# Sequence variants of a minibinder against a Chitinophaga protease

The starting design is a 76-residue minibinder, modelled with one of its strands lying alongside a strand of its target, a protease from Chitinophaga. All structures and effects on binding described here are computed, not measured.

Target sequence: MKNQFIAMAVILSVFSFTACQQSQSTQHNTTQQVQETTAAVAEPVAADSSIPVLETVMFAPAKVKAGKPILVKFTVNNPTTKEQAFCKWHTPFEQRFLNSFFEVTNSKGEAVQYKGAMAKRVTPPPADTYIKVPAKGSVSAEIDLLMGYKIETPGTYKVVYQGEGVSGLTKVNEVTITVE

Starting binder sequence: MSEELIELGERIVDELGGRFAELYDDGDRRYYFQRDKSGDILIIPDRETAEELRREDEVEVASPEEVERARRRLRR

Here is the predicted structure of the unmutated complex.
């Protein structure tokens, strides 16, 4: 039975064959250059002419009662003086799970089964999939983890964001949620 | 959800012009396929979620007979 969870997680990696994976490879090379430029010149590029990096924080309550929604909130901050954007695919900004974009593990380190919908996307992402973040502003969205993940037992769960290559949202912190 | 089911669902949706289709897989397990307004193929394992998404995108429903006919054609 332990191996069944591992096998299911491997099968669920089929979600990674979305057309965005192909765009991810191309975007990764471009993003790596942009991210490397941002990292290499952090002080000089904090100004308007830099290649700015959106800053994303994931929040969830430390404790939730069993059977209640488990709301995970993304806040995407734009510390620059120029409007920025990110792809909403594989983020709470889609307001539903259309792919597995979290790694959810129980206290034993076992993967929690994904049970949400899956979308095979038309690529490249259309312009209306990009969420604009105002200069010096932020945007937020919540999603109920229970809509995508089979959390059925009390315990402590770790949630790690896995959507970076699709959304472009990097360095998102992980959270730990105790279901009691 | 297997890769085989995803590929089958995509072909069925294409055969049905993007219309909403209910498909049984491996006994009583049911999956729902459709093309949304963005052109994406959706594969949904839960009836309630599927009906919500269908109504939201105003997707027409393929009859069970049309779905079954499409399945038979694609198995060849």
């Amino acid at each position: 039975m332990k191996n069944q969870f591992i096998a299911m997680a491997v099968i669920l990696s089929v979600f990674s064959f979305t057309a965005c994976q192909q765009s991810q490879s191309t975007q990764h090379n471009t993003t790596q250059q942009v991210q490397e430029t941002t990292a290499a010149v952090a002080e000089p590029v904090a100004a308007d002419s830099s290649i700015p990096v959106l800053e994303t924080v994931m929040f969830a309550p430390a404790k939730v009662k069993a059977g209640k929604p488990i709301l995970v909130k993304f806040t995407v901050n734009n510390p620059t003086t120029k409007e920025q954007a990110f792809c909403k695919w594989h983020t709470p900004f889609e307001q539903r799970f259309l792919n597995s974009f979290f790694e959810v593990t129980n206290s034993k380190g076992e993967a929690v089964q994904y049970k949400g919908a899956m979308a095979k996307r038309v690529t490249p992402p259309p312009a209306d999939t990009y969420i604009k973040v105002p200069a010096k502003g932020s945007v937020s969205a919540e999603i109920d983890l229970l809509m995508g993940y089979k959390i059925e037992t009390p315990g402590t769960y770790k949630v790690v964001y896995q959507g970076e290559g699709v959304s472009g949202l990097t360095k998102v912190n992980e959270v730990t949620i105790t279901v009691e | 959800m297997s890769e085989e089911l995803i590929e089958l669902g995509e072909r069925i949706v294409d055969e049905l012009g993007g219309r909403f289709a209910e498909l049984y897989d491996d006994g009583d397990r049911r999956y729902y396929f459709q093309r949304d307004k963005s052109g994406d193929i959706l594969i949904i394992p839960d009836r309630e979620t599927a009906e919500e998404l269908r109504r939201e995108d105003e997707v027409e429903v393929a009859s069970p007979e049309e779905v079954e006919r499409a399945r038979r054609r694609l198995r060849r």

On the binder's third strand, Ile41 and Ile43 form backbone hydrogen bonds with target Lys120 and Met118. The side chains of binder Leu42, Ile43 and Ile44 rest against target Ala119, Met118 and Ala117 respectively, and binder Pro45 meets target Gly116. At the strand's other end, binder Asp40 forms a salt bridge with target Arg121 and a hydrogen bond to the backbone of target Val122.

Two binder helices support this pairing. From the first, Ile6 touches target Met118 and Glu10 pairs with target Lys120. From the second, Leu53 and Glu56 engage target Arg96. Each round mutates the best design so far, called the parent.

Round 1. The affinity prediction for Tyr32→Phe with Leu42→Ile is a decline from the parent. Binder position 32, on the second strand, has no lasting target contact with either ring. Position 42 still touches target Ala119, but the binder shifts and its Glu10 stops resting against target Lys120. Isoleucine branches closer to the backbone than leucine and may fit less well, although the lost tyrosine hydroxyl could also matter within the binder. Neither mutation is kept.

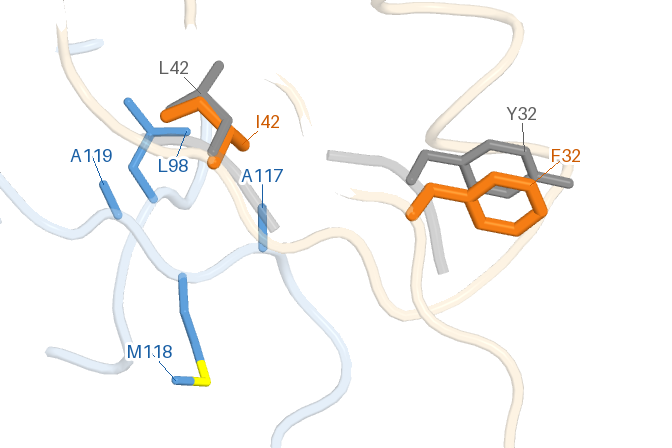
Binder Leu42→Ile and Tyr32→Phe, with old side chains in gray, new ones in orange, and target Leu98, Ala117, Met118 and Ala119 in blue. These views use one predicted model apiece and draw its polar contacts as dashes; some don't hold up in repeat predictions, and the text doesn't count them.

Round 2. For Ile44→Thr, the prediction in brief is much better. Threonine keeps isoleucine's contact with target Ala117 and adds a hydrogen bond to the backbone of target Gly116. The binder resettles: its Pro45 leaves target Gly116, its Leu42 reaches target Leu98, and its Asp46 and Glu48 engage target Lys115, the latter through a salt bridge. A small, strand-friendly residue with a hydroxyl plausibly suits the exposed backbone of this target loop. The variant becomes the parent.

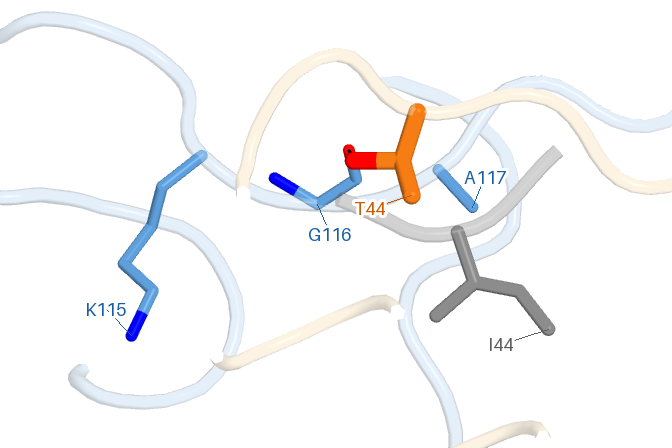
Binder Ile44→Thr beside target Lys115, Gly116 and Ala117.

Round 3. There is reason to expect that Asp36→Tyr makes binding much weaker. The aspartate, on the binder's second strand, only grazes target Arg96, and with tyrosine the binder cannot be placed reliably. Trading a negative charge near arginine for a bulky ring may be unfavorable, but there are no dependable new contacts to explain the result. Asp36 stays.

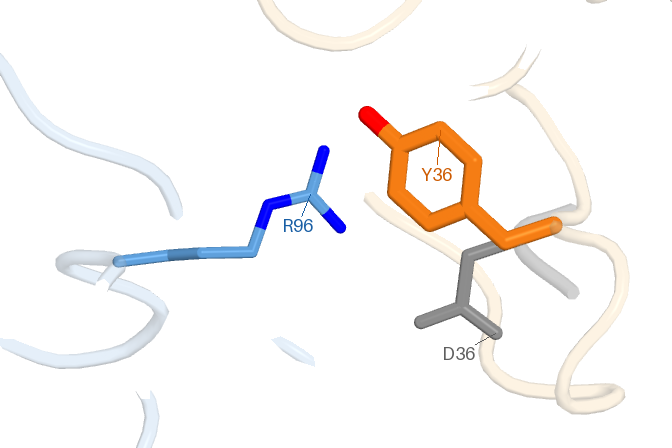
Binder Asp36→Tyr near target Arg96, with the variant laid onto the parent's pose.

Round 4. If the binder takes on Leu42→His, its engagement with the target is predicted to suffer. Leucine touches both target Leu98 and Ala119, whereas histidine holds only Leu98. Binder Asp36 gains a salt bridge to target Arg96 and binder Leu53 reaches target Leu98, but binder Thr44, Glu48 and Thr49 lose their polar links to target Gly116 and Lys115. A polar ring seems a poor match for this nonpolar patch, and the parent stands.

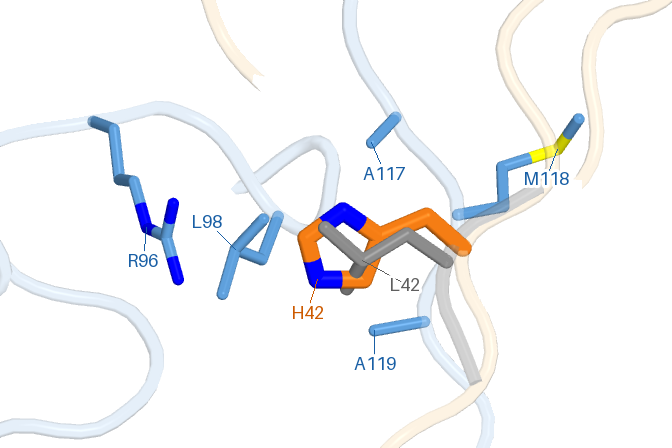
Binder Leu42→His among target Arg96, Leu98, Ala117, Met118 and Ala119.

Round 5. Versus the parent, the variant with Asp46→Leu and Glu56→Val is predicted to be the weaker binder. Leucine at loop position 46 still lies against target Lys115 but offers no opposite charge, and valine at 56 gives up the salt bridge to target Arg96. As the binder moves, its Thr44 loses target Gly116 and Ala117, and its Glu48 parts from target Lys115. Removing acids that face basic residues is a likely cause, though the cost cannot be divided between the mutations. Both are dropped.

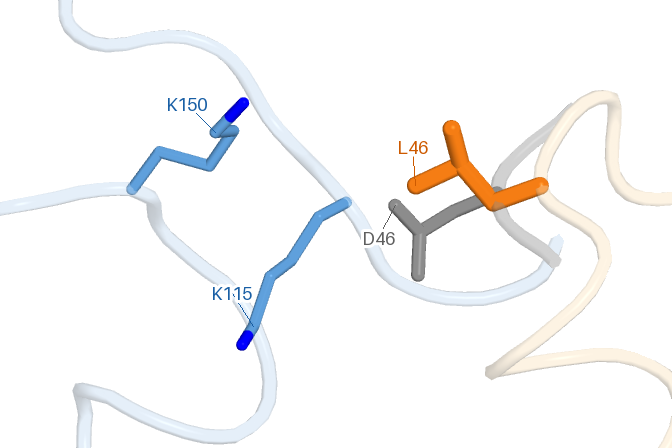
Binder Asp46→Leu with target Lys115 and Lys150.

Round 6. One would expect the Thr44→Tyr variant to bind far more weakly than the parent. Tyrosine still contacts target Ala117, but the hydrogen bond to target Gly116 disappears, presumably because its hydroxyl sits too far out. In the shifted complex, binder Pro45 returns to target Gly116 and binder Met1 meets target Met118. Meanwhile binder Leu42 leaves target Leu98, binder Asp46 leaves target Lys115, and binder Asp40 loses its salt bridge. Thr44 is retained.

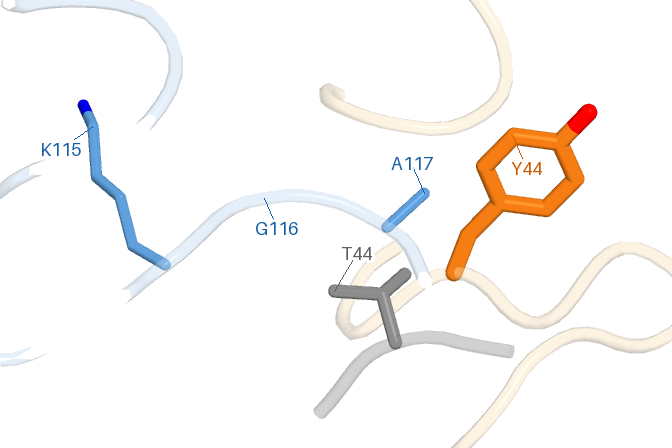
Binder Thr44→Tyr beside target Lys115, Gly116 and Ala117.

Round 7. The affinity prediction for Gly39→Ile is a steep decline. Glycine, on the binder's third strand, just brushes target Val122, while isoleucine skims target Leu98 and Ala119 through Val122 without settling against any of them. The binder repositions and makes new backbone hydrogen bonds from its Ser38 and Asp40, but Asp40 loses its hold on target Arg121. There may be little room for a side chain here, or the backbone may need glycine's flexibility. The parent is unchanged.

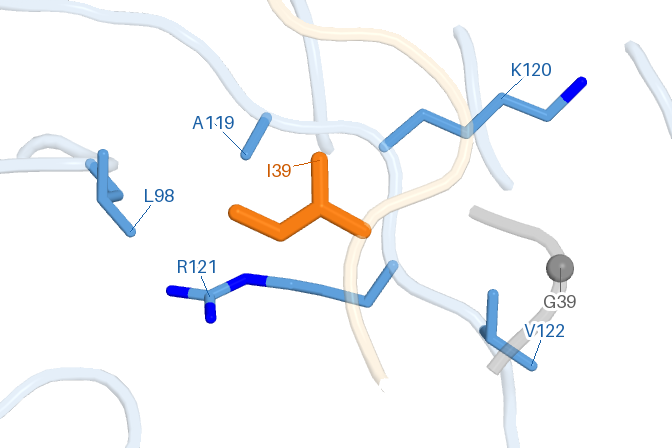
Binder Gly39→Ile with target Leu98 and Ala119 through Val122, the parent laid onto the new pose.

Round 8. For Ile6→Phe with Gly39→Ala, the computed verdict is much worse. On the binder's first helix, phenylalanine extends the contact from target Met118 to Ala119 and Lys120 as well. Alanine, like glycine, hardly reaches target Val122. These contacts do not explain the loss. A need for glycine at 39 would agree with round 7, but the larger ring could also be responsible, and neither mutation is kept.

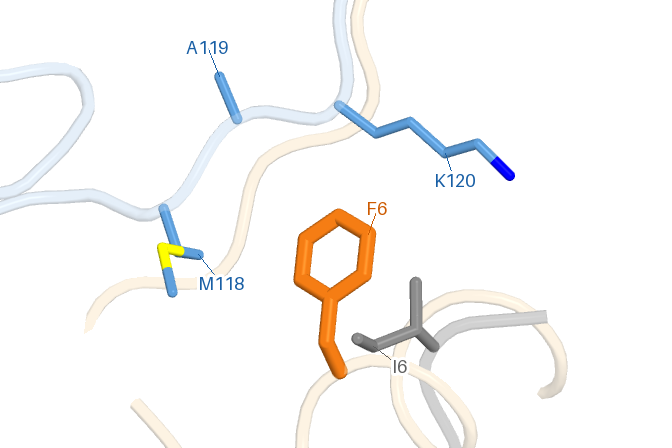
Binder Ile6→Phe with target Met118, Ala119 and Lys120.

Round 9. Leu53→Tyr can be expected to make binding neither stronger nor weaker. This second-helix position keeps its contact with target Arg96, adds hydrogen bonds involving that residue and the backbone of target Phe97, and reaches target Ala117. Binder Thr49 also picks up target Met147. However, binder Asp40 and Thr44 lose their hydrogen bonds to the target backbone, and binder Glu48 loses its salt bridge. Gains and losses appear to cancel, so Leu53 stays.

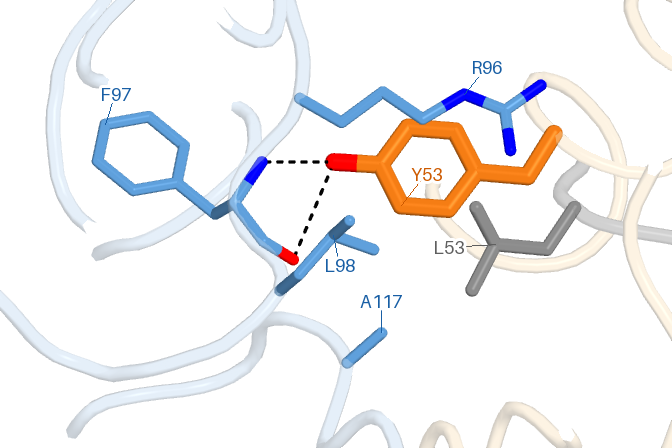
Binder Leu53→Tyr among target Arg96, Phe97, Leu98 and Ala117.

Round 10. If the binder takes on Ile41→Leu, its modelled engagement with the target is enhanced. The backbone hydrogen bond to target Lys120 persists, and the new side chain now also lies against that lysine. Lysine has a long hydrocarbon stem beneath its charge, and leucine, branching farther from the backbone, may reach it more easily. This variant becomes the parent, carrying Leu41 and Thr44.

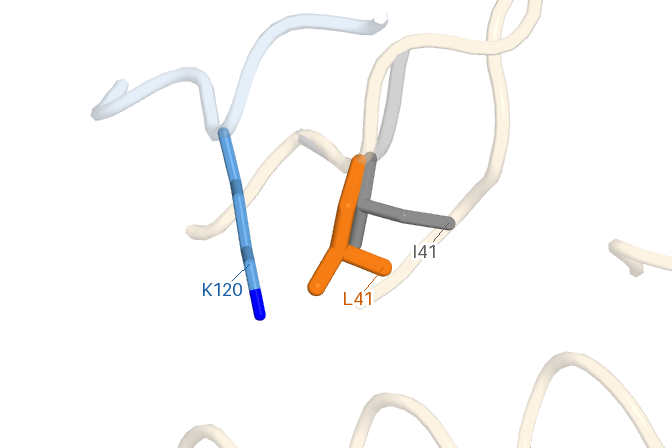
Binder Ile41→Leu beside target Lys120.

Round 11. Against this new parent, the Thr44→Tyr variant is predicted to be much the weaker binder. As in round 6, contact with target Ala117 survives while the hydrogen bond to target Gly116 goes. Binder Pro45 again meets that glycine, and binder Leu42 again loses target Leu98. The repetition supports the idea that a large ring keeps the strand from seating as it does with threonine, which is retained.

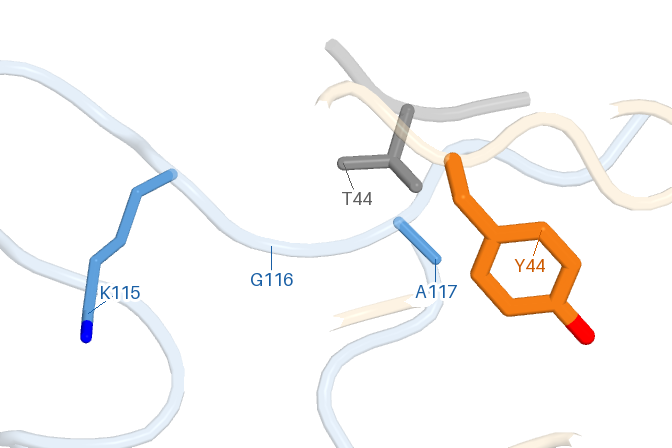
Binder Thr44→Tyr with target Lys115, Gly116 and Ala117.

Round 12. One would expect the Asp28→Gly variant to bind about as tightly as the parent. Neither residue at this second-strand position makes a persistent target contact, which probably explains the tolerance. The binder does shift, bringing its Met1 against target Met8, but with no apparent benefit. The mutation is not carried forward.

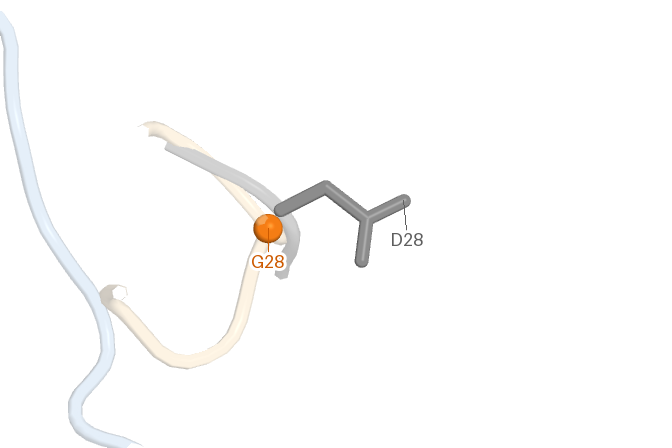
Binder Asp28→Gly, with the parent laid onto the new pose and no target residue close enough to draw.

Round 13. The affinity prediction for Leu53→Tyr with Asp57→His is a large drop. In the parent, both second-helix residues hold target Arg96, leucine by nonpolar contact and aspartate by a salt bridge. Now tyrosine only grazes it and histidine has no stable partner. Binder Glu52 reaches the arginine, but contacts with target Leu98, Lys120 and Arg121 are lost elsewhere. Since Tyr53 alone is neutral in round 9, on an earlier parent, suspicion falls on the lost acid or on the combination. Both mutations are dropped.

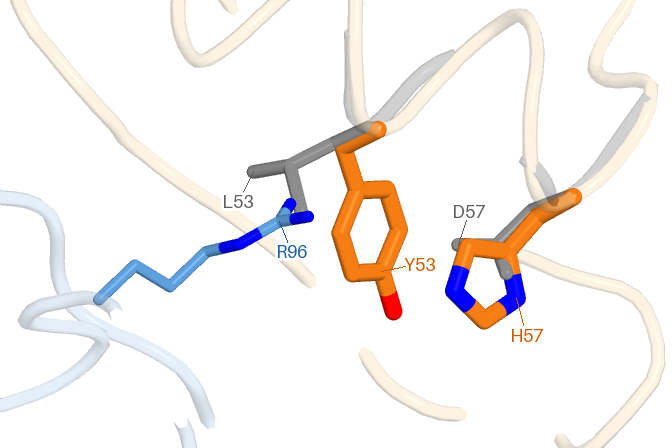
Binder Leu53→Tyr and Asp57→His near target Arg96, with the parent laid onto the new pose.

Round 14. In a word, the prediction for Met1→Ile is neutral. The binder's first residue goes from a glancing touch on target Met118 to no consistent contact. Chain ends are often mobile, so there is probably little to lose here. The parent stays as it is.

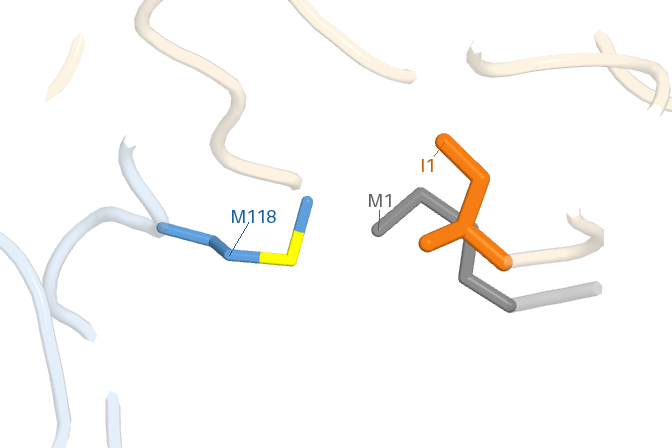
Binder Met1→Ile with target Met118.

Round 15. There is reason to expect that Gly27→Glu with Ile43→Phe makes binding stronger. Binder position 27 lies in a loop and has no regular target contact before or after. Phenylalanine at 43 preserves the backbone hydrogen bond and side-chain contact with target Met118 and extends to target Ala119. Aromatic rings often sit well against methionine, making Phe43 the likelier contributor, although this round does not isolate it. Both mutations enter the parent.

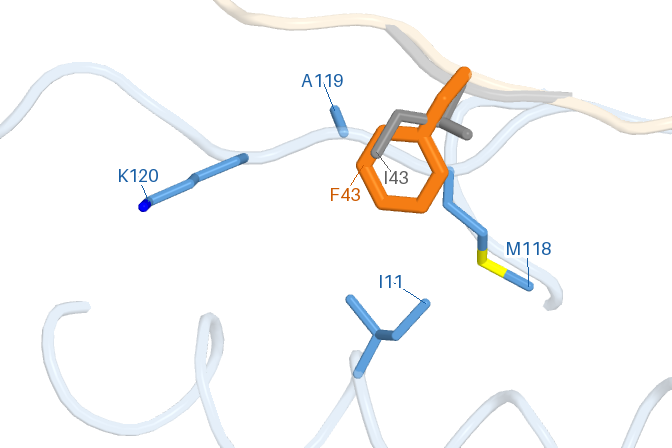
Binder Ile43→Phe with target Ile11, Met118, Ala119 and Lys120, the earlier binder laid onto the new pose.

Round 16. If the binder takes on Phe43→Ile and Asp57→Glu, its engagement is expected to be impaired. Isoleucine keeps the backbone hydrogen bond to target Met118 but loses the ring's contacts with target Met118 and Ala119. Glutamate preserves the salt bridge to target Arg96. With binder Glu27 still present, this again points toward the value of Phe43, though a cost from the longer acid cannot be excluded. The parent stands.

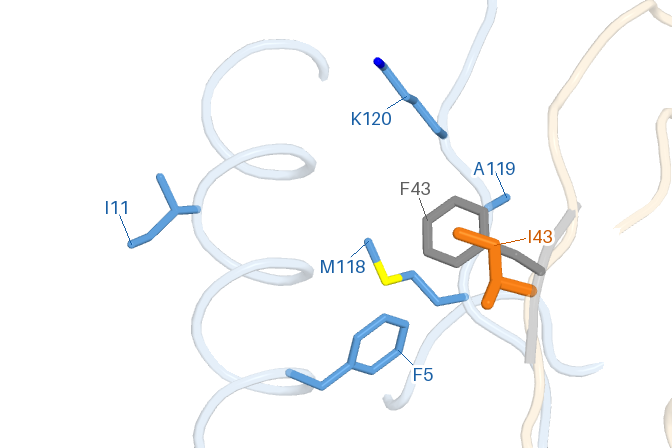
Binder Phe43→Ile among target Phe5, Ile11, Met118, Ala119 and Lys120.

Round 17. Versus the parent, the Glu10→Asp variant is predicted to be about as good a binder. The shorter acid keeps the salt bridge to target Lys120 but no longer lies along it, while binder Glu7 gains a salt bridge to the same lysine. Charge seems to matter more than length here, perhaps helped by that neighbor. Glu10 is retained.

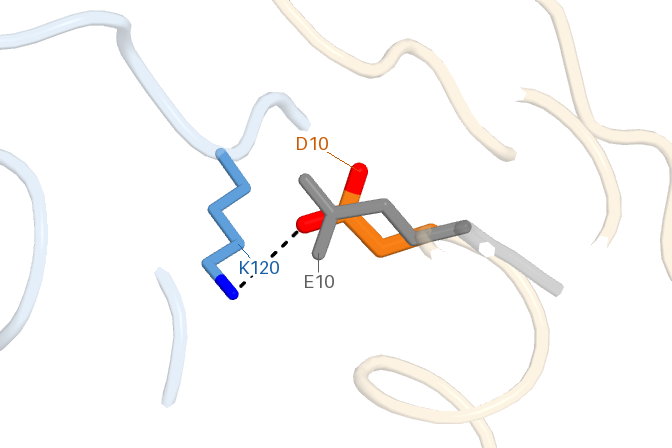
Binder Glu10→Asp beside target Lys120.

Round 18. One would expect the variant with Leu42→Tyr and Glu56→Asp to bind far more weakly than the parent. Tyrosine still touches target Leu98 and Ala119, and aspartate still pairs with target Arg96. The binder shifts and its Thr49 meets target Ala117, but the contacts leave the large loss unexplained. A preference for leucine's shape would fit rounds 1 and 4, though the shorter acid may contribute. Neither mutation is kept.

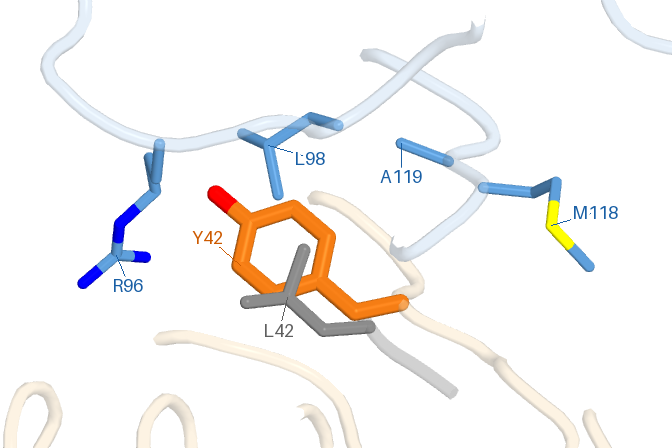
Binder Leu42→Tyr among target Arg96, Leu98, Met118 and Ala119.

The best design overall is the one from round 15, carrying Gly27→Glu, Ile41→Leu, Ile43→Phe and Ile44→Thr. It is predicted to bind far better than the start, and its interface is modelled with confidence.

Final binder sequence: MSEELIELGERIVDELGGRFAELYDDEDRRYYFQRDKSGDLLFTPDRETAEELRREDEVEVASPEEVERARRRLRR

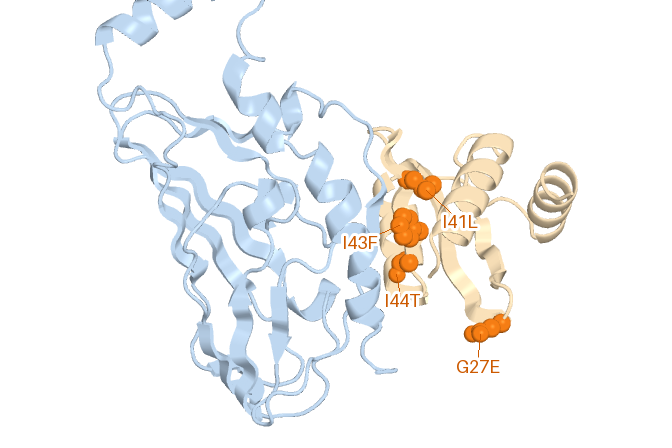
The whole final complex, with the target in pale blue, the binder in pale orange and side chains that differ from the start as orange spheres.

Against this target, the predictions favor a binder strand that pairs with the backbone of target Met118 and Lys120 and carries closely fitted side chains. Binder position 41 favors leucine against target Lys120, and position 42 favors leucine across target Leu98 and Ala119. Position 44 favors threonine, small and able to hydrogen bond to target Gly116. Phenylalanine appears preferable at 43, although that evidence comes from paired mutations.

Around the strand, the predictions favor acids facing the target's basic residues: binder Glu10 or Asp10 for target Lys120, binder Asp40 for target Arg121, binder Asp46 and Glu48 for target Lys115, and binder Glu56 and Asp57 for target Arg96, with binder Asp36 nearby. They argue against replacing these acids with uncharged residues, putting rings at binder positions 42 or 44, or adding bulk at binder Gly39. Extra contacts are not enough in these models when they come at the expense of those that seat the strand.